Q: How can a nanobody grip a mostly helical surface where greasy patches lie among charged and polar side chains? That is the problem posed by this target, a nucleotidyltransferase substrate binding subunit from Desulfobacterales.

The target sequence: MEIDRQRIETYLDEIANEAMIIRSALEKSNEDIAKSPLVLRGLKYSIVLISEAIANVLQHILAKKNHVSISGYTQCFTKAKDHNIISEKLFDQLKPFSSFRNMLVHQYWRIDDKIFLANLREGIDDFQLFIKEILEIVLAND

The starting nanobody: DVQLVESGGGLVQPGGSLRLSCAASESISSFSLLAWYRQGPGEQRELVAVIQNTDRANYADSVKGRFTISRDNAKNMVYLLMSNLRPEDTAVYYCNRIFMEPWGQGTQVTVSS

Here is the predicted structure of the unmutated complex.
Amino acid sequence: MEIDRQRIETYLDEIANEAMIIRSALEKSNEDIAKSPLVLRGLKYSIVLISEAIANVLQHILAKKNHVSISGYTQCFTKAKDHNIISEKLFDQLKPFSSFRNMLVHQYWRIDDKIFLANLREGIDDFQLFIKEILEIVLAND
Amino acid sequence: DVQLVESGGGLVQPGGSLRLSCAASESISSFSLLAWYRQGPGEQRELVAVIQNTDRANYADSVKGRFTISRDNAKNMVYLLMSNLRPEDTAVYYCNRIFMEPWGQGTQVTVSS
């Protein structure tokens, strides 16, 4: 029925805080990051946290606003795009992180660190764009 | 505990402008999302504007195009520039980290002819 604004706001704050941590770490070069395994592991963990928070936000909105029940991480993203909760452009930009989240949870040995860091630098602003798109929905029902 | 103190409210005529200020007792550079809320007479507190630790901001539909949220991390300040004020903007305005307690005393804005 109604969106739980406090729950969404909590997840958005979590996404924003993790994105800030990533931006701080990306002040270093890819070479320097690659030589620091703890920093690299931290960046990978931040992506898992962000991806889980995004999924929780999308599941909540889909359930309350569109009456759609979701199981599974990938279905959550596809349904969110199909129901215009996130733009198709943002969905496309977030795809690499959905793939990295799946690899990090299930097949962490297979991650190519160069590709991971390149996508992270290219897409770091997409997390803030996600926050903006979700807040447009939350604030539209004032 | 970070304390946020609101100021700048007052009585203003419809169509007028006000700039609200929010002073933080500690650095706000570590706070990713900062917001203004308001509570009108007999109403629940509502989110009015949010600003990220970038230049991204979001506004409630009722204030979009009229209000501008900004932040100055160096001065530990958050601002709400309100223009073209309407009687329905009458409320106590609060600034805070998003979803966080406790609330400050707020600052009263009254729009009345």
């Amino acid at each position: 029925m109604e969106i739980d604004r406090q729950r969404i706001e909590t997840y958005l704050d979590e996404i924003a805080n993790e994105a800030m941590i990533i931006r701080s770490a990306l002040e270093k070069s890819n070479e320097d990051i690659a030589k620091s395994p703890l920093v690299l592991r931290g960046l990978k963990y931040s992506i898992v946290l962000i991806s889980e928070a995004i999924a929780n936000v999308l599941q909540h909105i889909l359930a309350k606003k569109n009456h759609v029940s979701i199981s599974g991480y990938t279905q959550c993203f596809t349904k969110a795009k199909d129901h215009n909760i996130i733009s198709e452009k943002l969905f496309d930009q977030l795809k690499p992180f959905s793939s990295f989240r799946n690899m990090l949870v299930h097949q962490y040995w297979r991650i190519d660190d160069k590709i991971f860091l390149a996508n992270l630098r290219e897409g770091i602003d997409d997390f803030q764009l996600f926050i903006k798109e979700i807040l447009e929905i939350v604030l539209a029902n004032d | 505990d970070v304390q946020l103190v609101e100021s700048g409210g007052g009585l203003v005529q419809p169509g007028g402008s006000l700039r609200l200020s929010c002073a933080a007792s500690e650095s706000i550079s570590s706070f990713s999302l900062l917001a203004w809320y308001r509570q009108g007479p007999g109403e629940q507190r509502e989110l009015v504007a949010v600003i990220q630790n970038t230049d991204r901001a979001n506004y409630a539909d009722s204030v979009k195009g009229r209000f501008t949220i900004s932040r100055d991390n160096a001065k530990n300040m958050v601002y709400l520039l309100m223009s073209n004020l309407r009687p329905e903007d009458t409320a106590v305005y609060y600034c805070n980290r998003i979803f966080m307690e406790p609330w400050g005393q707020g600052t009263q804005v009254t729009v009345s002819s």

A: It has to cover nonpolar groups without stranding charges. One stretch of the target presents acidic E9 and D13 near A16 and M20; another presents Q128, I131, K132, L135 and L139. Numbering is sequential along each chain, not by an antibody scheme. All structures and binding outcomes here are computed, with no experiment behind them.

Q: With the starting nanobody as the current lead, the first round is S32Q+Q52V. In CDR1, S32 hydrogen-bonds to the target's A16 backbone and N17. In CDR2, Q52 bonds to the Q128 backbone and rests against I131. What happens?

A: The pair is predicted to weaken binding greatly, and no reliable placement emerges. Valine has no side-chain hydrogen bond to offer and glutamine needs more room than serine, so either could be responsible.

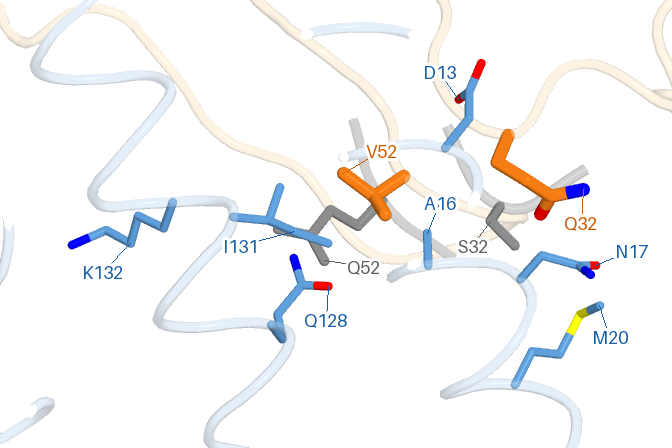
S32Q+Q52V near the target's A16, N17 and Q128, with old side chains gray, new ones orange and target residues blue. Only one of the repeated predictions is pictured each time, with dashes for its possible hydrogen bonds; the text goes by what most predictions agree on, which may be fewer bonds.

Q: What about R56N+N58D+I98K? The binder's R56 lies against Q128 and L129, and N58 hydrogen-bonds to E136 and the K132 backbone. I98, in CDR3, touches E9 and D13.

A: This variant falls far behind in the prediction, without a trustworthy pose. Aspartate at 58 might be repelled by the target's E136, but the three swaps cannot be separated.

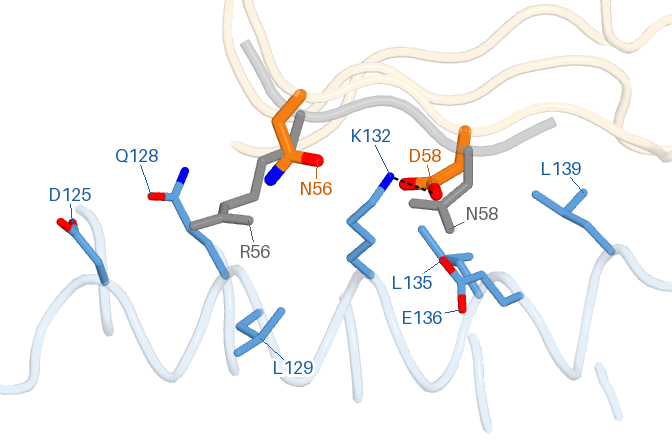
N58D and R56N with the target's Q128, K132 and E136.

Q: And N58F+F99L? Besides its hydrogen bonds, N58 touches the target's L135, while F99 lies across Q6, E9 and T10.

A: By the model, it is much less likely to bind, and its position is uncertain. Losing the amide at 58 is a plausible cause, though the leucine may contribute.

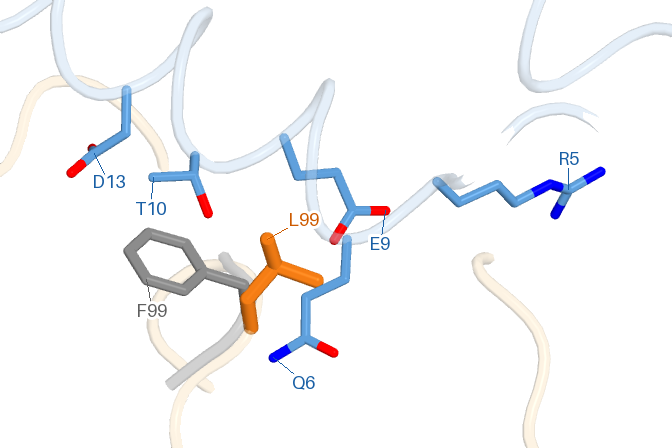
F99L overlaid on the earlier design's pose, beside the target's Q6, E9 and T10.

Q: Next is N53S+T54M, in CDR2. N53 touches the target's M20, and T54 only grazes Q128.

A: These swaps are expected to hurt. S53 leaves M20 and merely brushes Q128, while M54 finds no stable partner. The lost contact may outweigh a new backbone hydrogen bond between the binder's D61 and the target's L139.

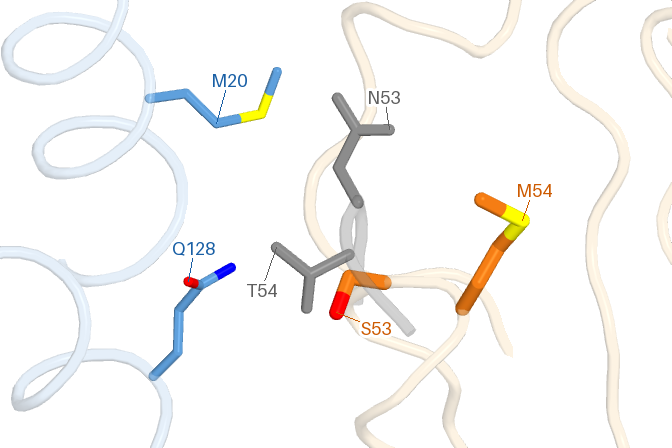
N53S+T54M with the target's M20 and Q128.

Q: How does L33F fare alone? This CDR1 leucine sits against the target's L12 and A16.

A: It is predicted to be strongly deleterious, leaving no dependable pose. Both side chains are hydrophobic, so the rigid ring's size or shape is the likely difficulty.

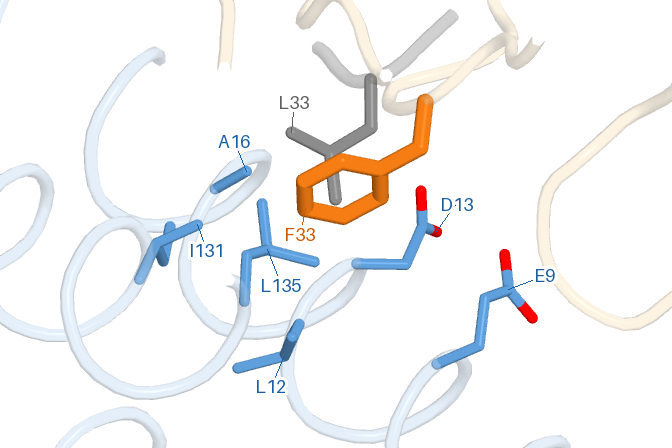
L33F among the target's L12, A16, I131 and L135.

Q: What does F99N do, putting a small amide where the ring meets the target's Q6, E9 and T10?

A: It is predicted to strengthen binding greatly, and it becomes the current lead. N99 still touches Q6 and E9, and the binder's D61 gains the backbone bond to L139. Asparagine probably suits this polar patch better than a ring that shields it from water without offering hydrogen bonds.

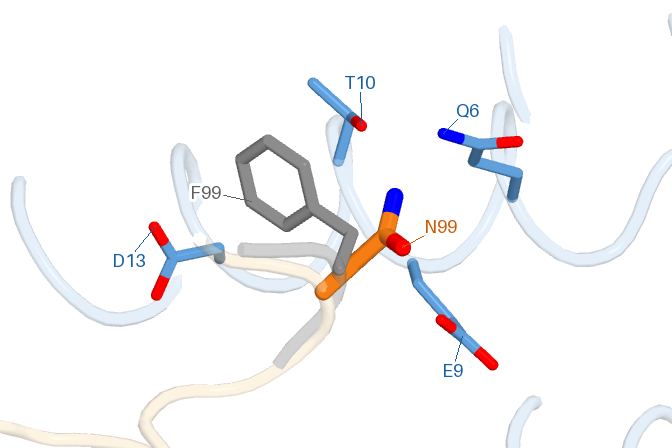
F99N beside the target's Q6, E9 and T10.

Q: On that background comes L33F+N58Q+M100R. L33 touches the target's L12, D13 and A16, N58 bonds to K132 and E136, and M100 has no regular partner.

A: The combination comes out far behind in the prediction. F33 adds contact with I131 and R100 forms a salt bridge with D13, but Q58 lacks the E136 bond, and the binder's Q52 loses Q128 and I131. Given its earlier showing, phenylalanine is the chief suspect, perhaps crowding Q52 away.

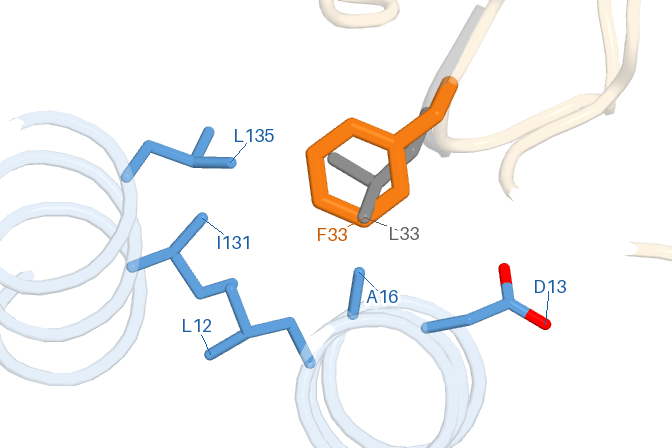
L33F with the target's L12, D13, A16 and I131.

Q: Now F31I+Q52D+N58Q. The binder's F31 makes no steady contact, Q52 meets Q128 and I131, and N58 meets K132, L135 and E136.

A: The set is predicted to be neutral, so the lead stands. I31 skims N17 and M20, D52 skims Q128, and Q58 keeps L135 and the K132 backbone bond. The binder's S32 gains a backbone bond to N17, while K64 loses its salt bridge to E136. Gains and losses may cancel, or these particular contacts may matter little.

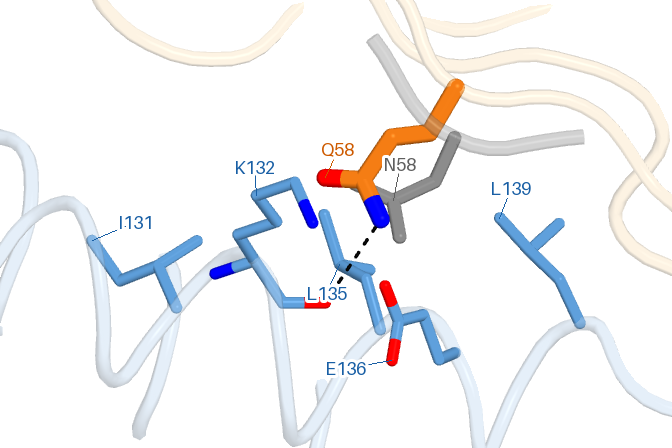
N58Q beside the target's K132, L135 and E136.

Q: What of S32M+Q52D+M100R? S32 bonds to the target's A16 backbone, Q52 to the Q128 backbone, and M100 is still unpartnered.

A: Together they are expected to help, and all three enter the current lead. M32 spreads over A16, M20 and Q128, D52 hydrogen-bonds to Q128, and R100 pairs with D13. The binder's Y37 also reaches E9, although L33 slips off L12. Methionine's wider nonpolar coverage may be the benefit, but no swap is isolated.

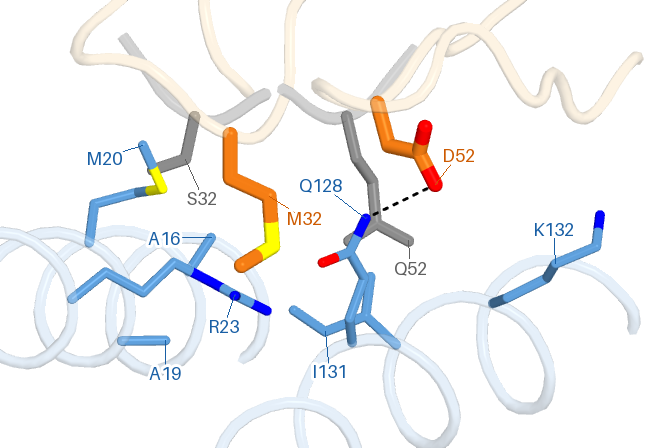
S32M and Q52D with the target's A16, M20 and Q128.

Q: Then R56D+N58Q. R56 now has no consistent target contact, while N58 hydrogen-bonds to K132 and touches L135.

A: The pair comes out ahead in the prediction and takes over as the current lead. D56 makes a salt bridge with K132, and Q58 holds that lysine's backbone and L135. In CDR3, N99 gains a bond to T10. Replacing a positive charge with a negative one beside a lysine is a sensible explanation, though glutamine may share the credit.

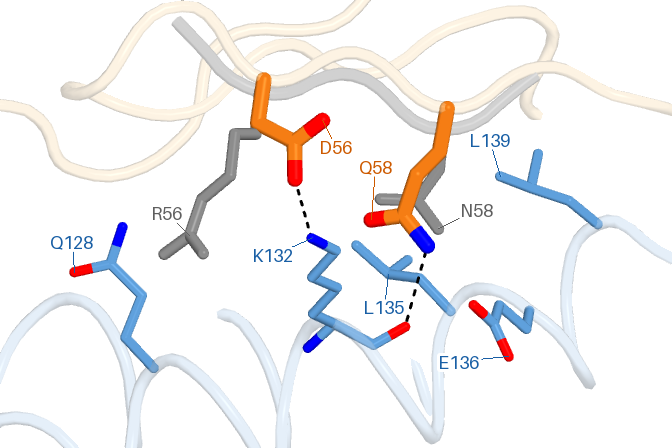
R56D+N58Q around the target's K132 and L135.

Q: How about I98R? The isoleucine rests against the target's E9, with D13 nearby.

A: A large loss of binding is predicted. R98 touches D13 without forming a salt bridge and gives up E9, while the binder's Y37 loses E9 and N99 loses T10. The long side chain seems to unsettle its neighbors, so opposite charge alone is not enough.

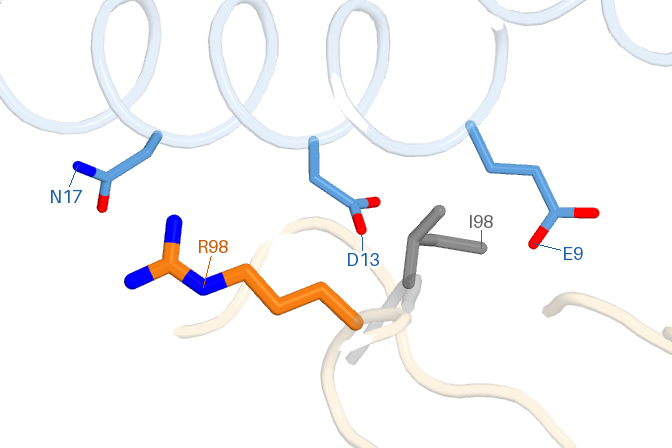
I98R near the target's E9, D13 and N17.

Q: And R100Y, which replaces the arginine salt-bridged to the target's D13?

A: Predicted binding is about the same, and the lead keeps arginine. Y100 hardly reaches D13, while the binder's R97 gives up a bond to N17 and contacts D13 instead. Either R97 compensates or the salt bridge is worth little.

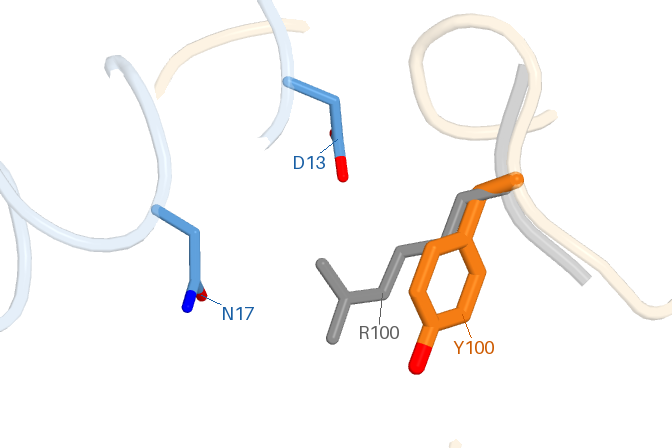
R100Y with the target's D13 and N17.

Q: What follows from M32W, where methionine covers the target's A16, M20 and Q128?

A: The model makes it less likely to bind. Tryptophan touches the same residues, but the binder's D52 and N53 lose their hydrogen bonds to Q128, and R97 loses N17. The bulky ring probably disturbs polar contacts that flexible methionine accommodates.

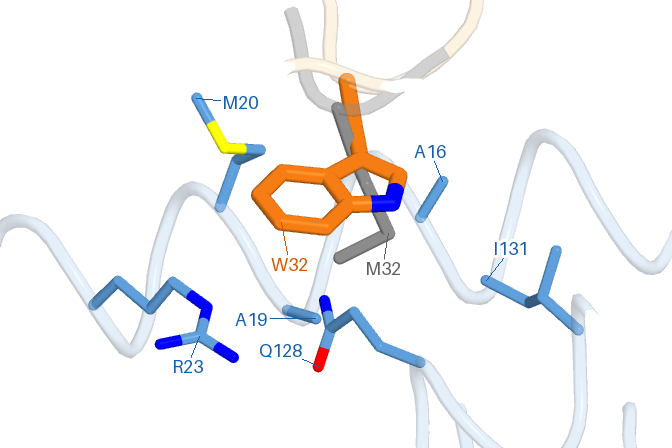
M32W against the target's A16, M20 and Q128.

Q: Consider L33E+T54N. L33 now lies against the target's A16 and I131, and T54 just brushes Q128.

A: This is expected to hurt badly, and no convincing complex results. Burying a carboxylate against nonpolar residues is the likelier cause, although T54N is not tested separately.

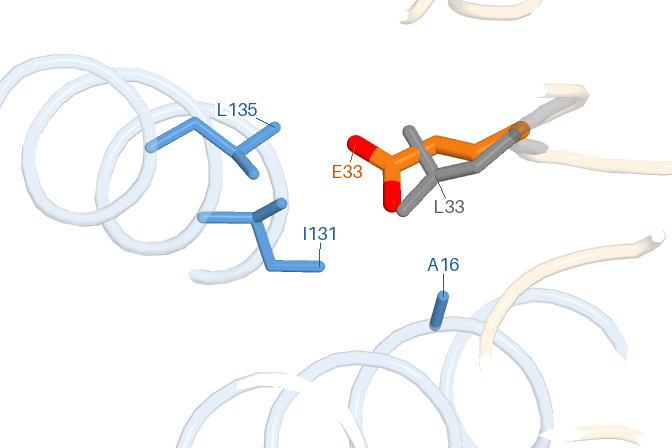
L33E overlaid on the earlier design's pose, near the target's A16, I131 and L135.

Q: What about S30A, at a CDR1 serine that only grazes the target's M20?

A: The prediction is essentially unchanged, so the lead stays. Alanine grazes M20 too, suggesting that the hydroxyl matters little. The binder's Q58 fits less closely against K132 and R97 loses its N17 bond, at no evident cost.

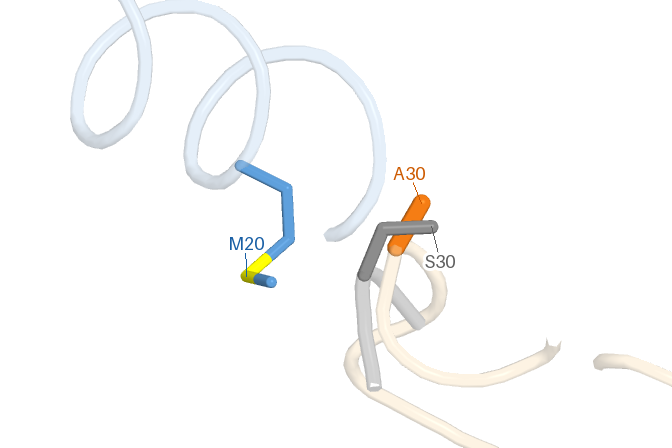
S30A beside the target's M20.

Q: Which design is best overall?

A: The lead from round ten, carrying S32M+Q52D+R56D+N58Q+F99N+M100R. It comes out far ahead of the start in the prediction, with a confidently modelled interface.

Its sequence: DVQLVESGGGLVQPGGSLRLSCAASESISSFMLLAWYRQGPGEQRELVAVIDNTDDAQYADSVKGRFTISRDNAKNMVYLLMSNLRPEDTAVYYCNRINREPWGQGTQVTVSS

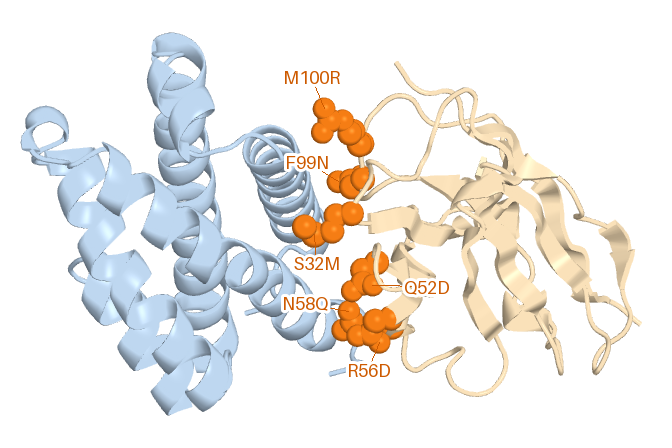
The final complex, with the target pale blue, the binder pale orange and side chains that differ from the start as orange spheres.

Q: So what does this target want from a binder?

A: The predictions favor a nonpolar center of moderate bulk: the binder's M32 and L33 over the target's A16, M20 and I131, with V50 and framework L47 covering L135 and L139. Around it they favor matched polar groups. The clearest single gain is a small amide at 99, facing Q6 and T10, while I98 and framework Y37 meet E9. In CDR2, D52 and N53 bond to Q128, D56 pairs with K132, and an amide at 58 holds that lysine's backbone, though support for these comes from combined swaps. Framework D61 bonds to the backbone at L139 and N141.

Positions 30 and 100 look more forgiving. The predictions argue against large rings at 32, 33 and 99, arginine at 98, and probably a charge at 33. Above all, they discourage gaining one contact by dislodging those around it.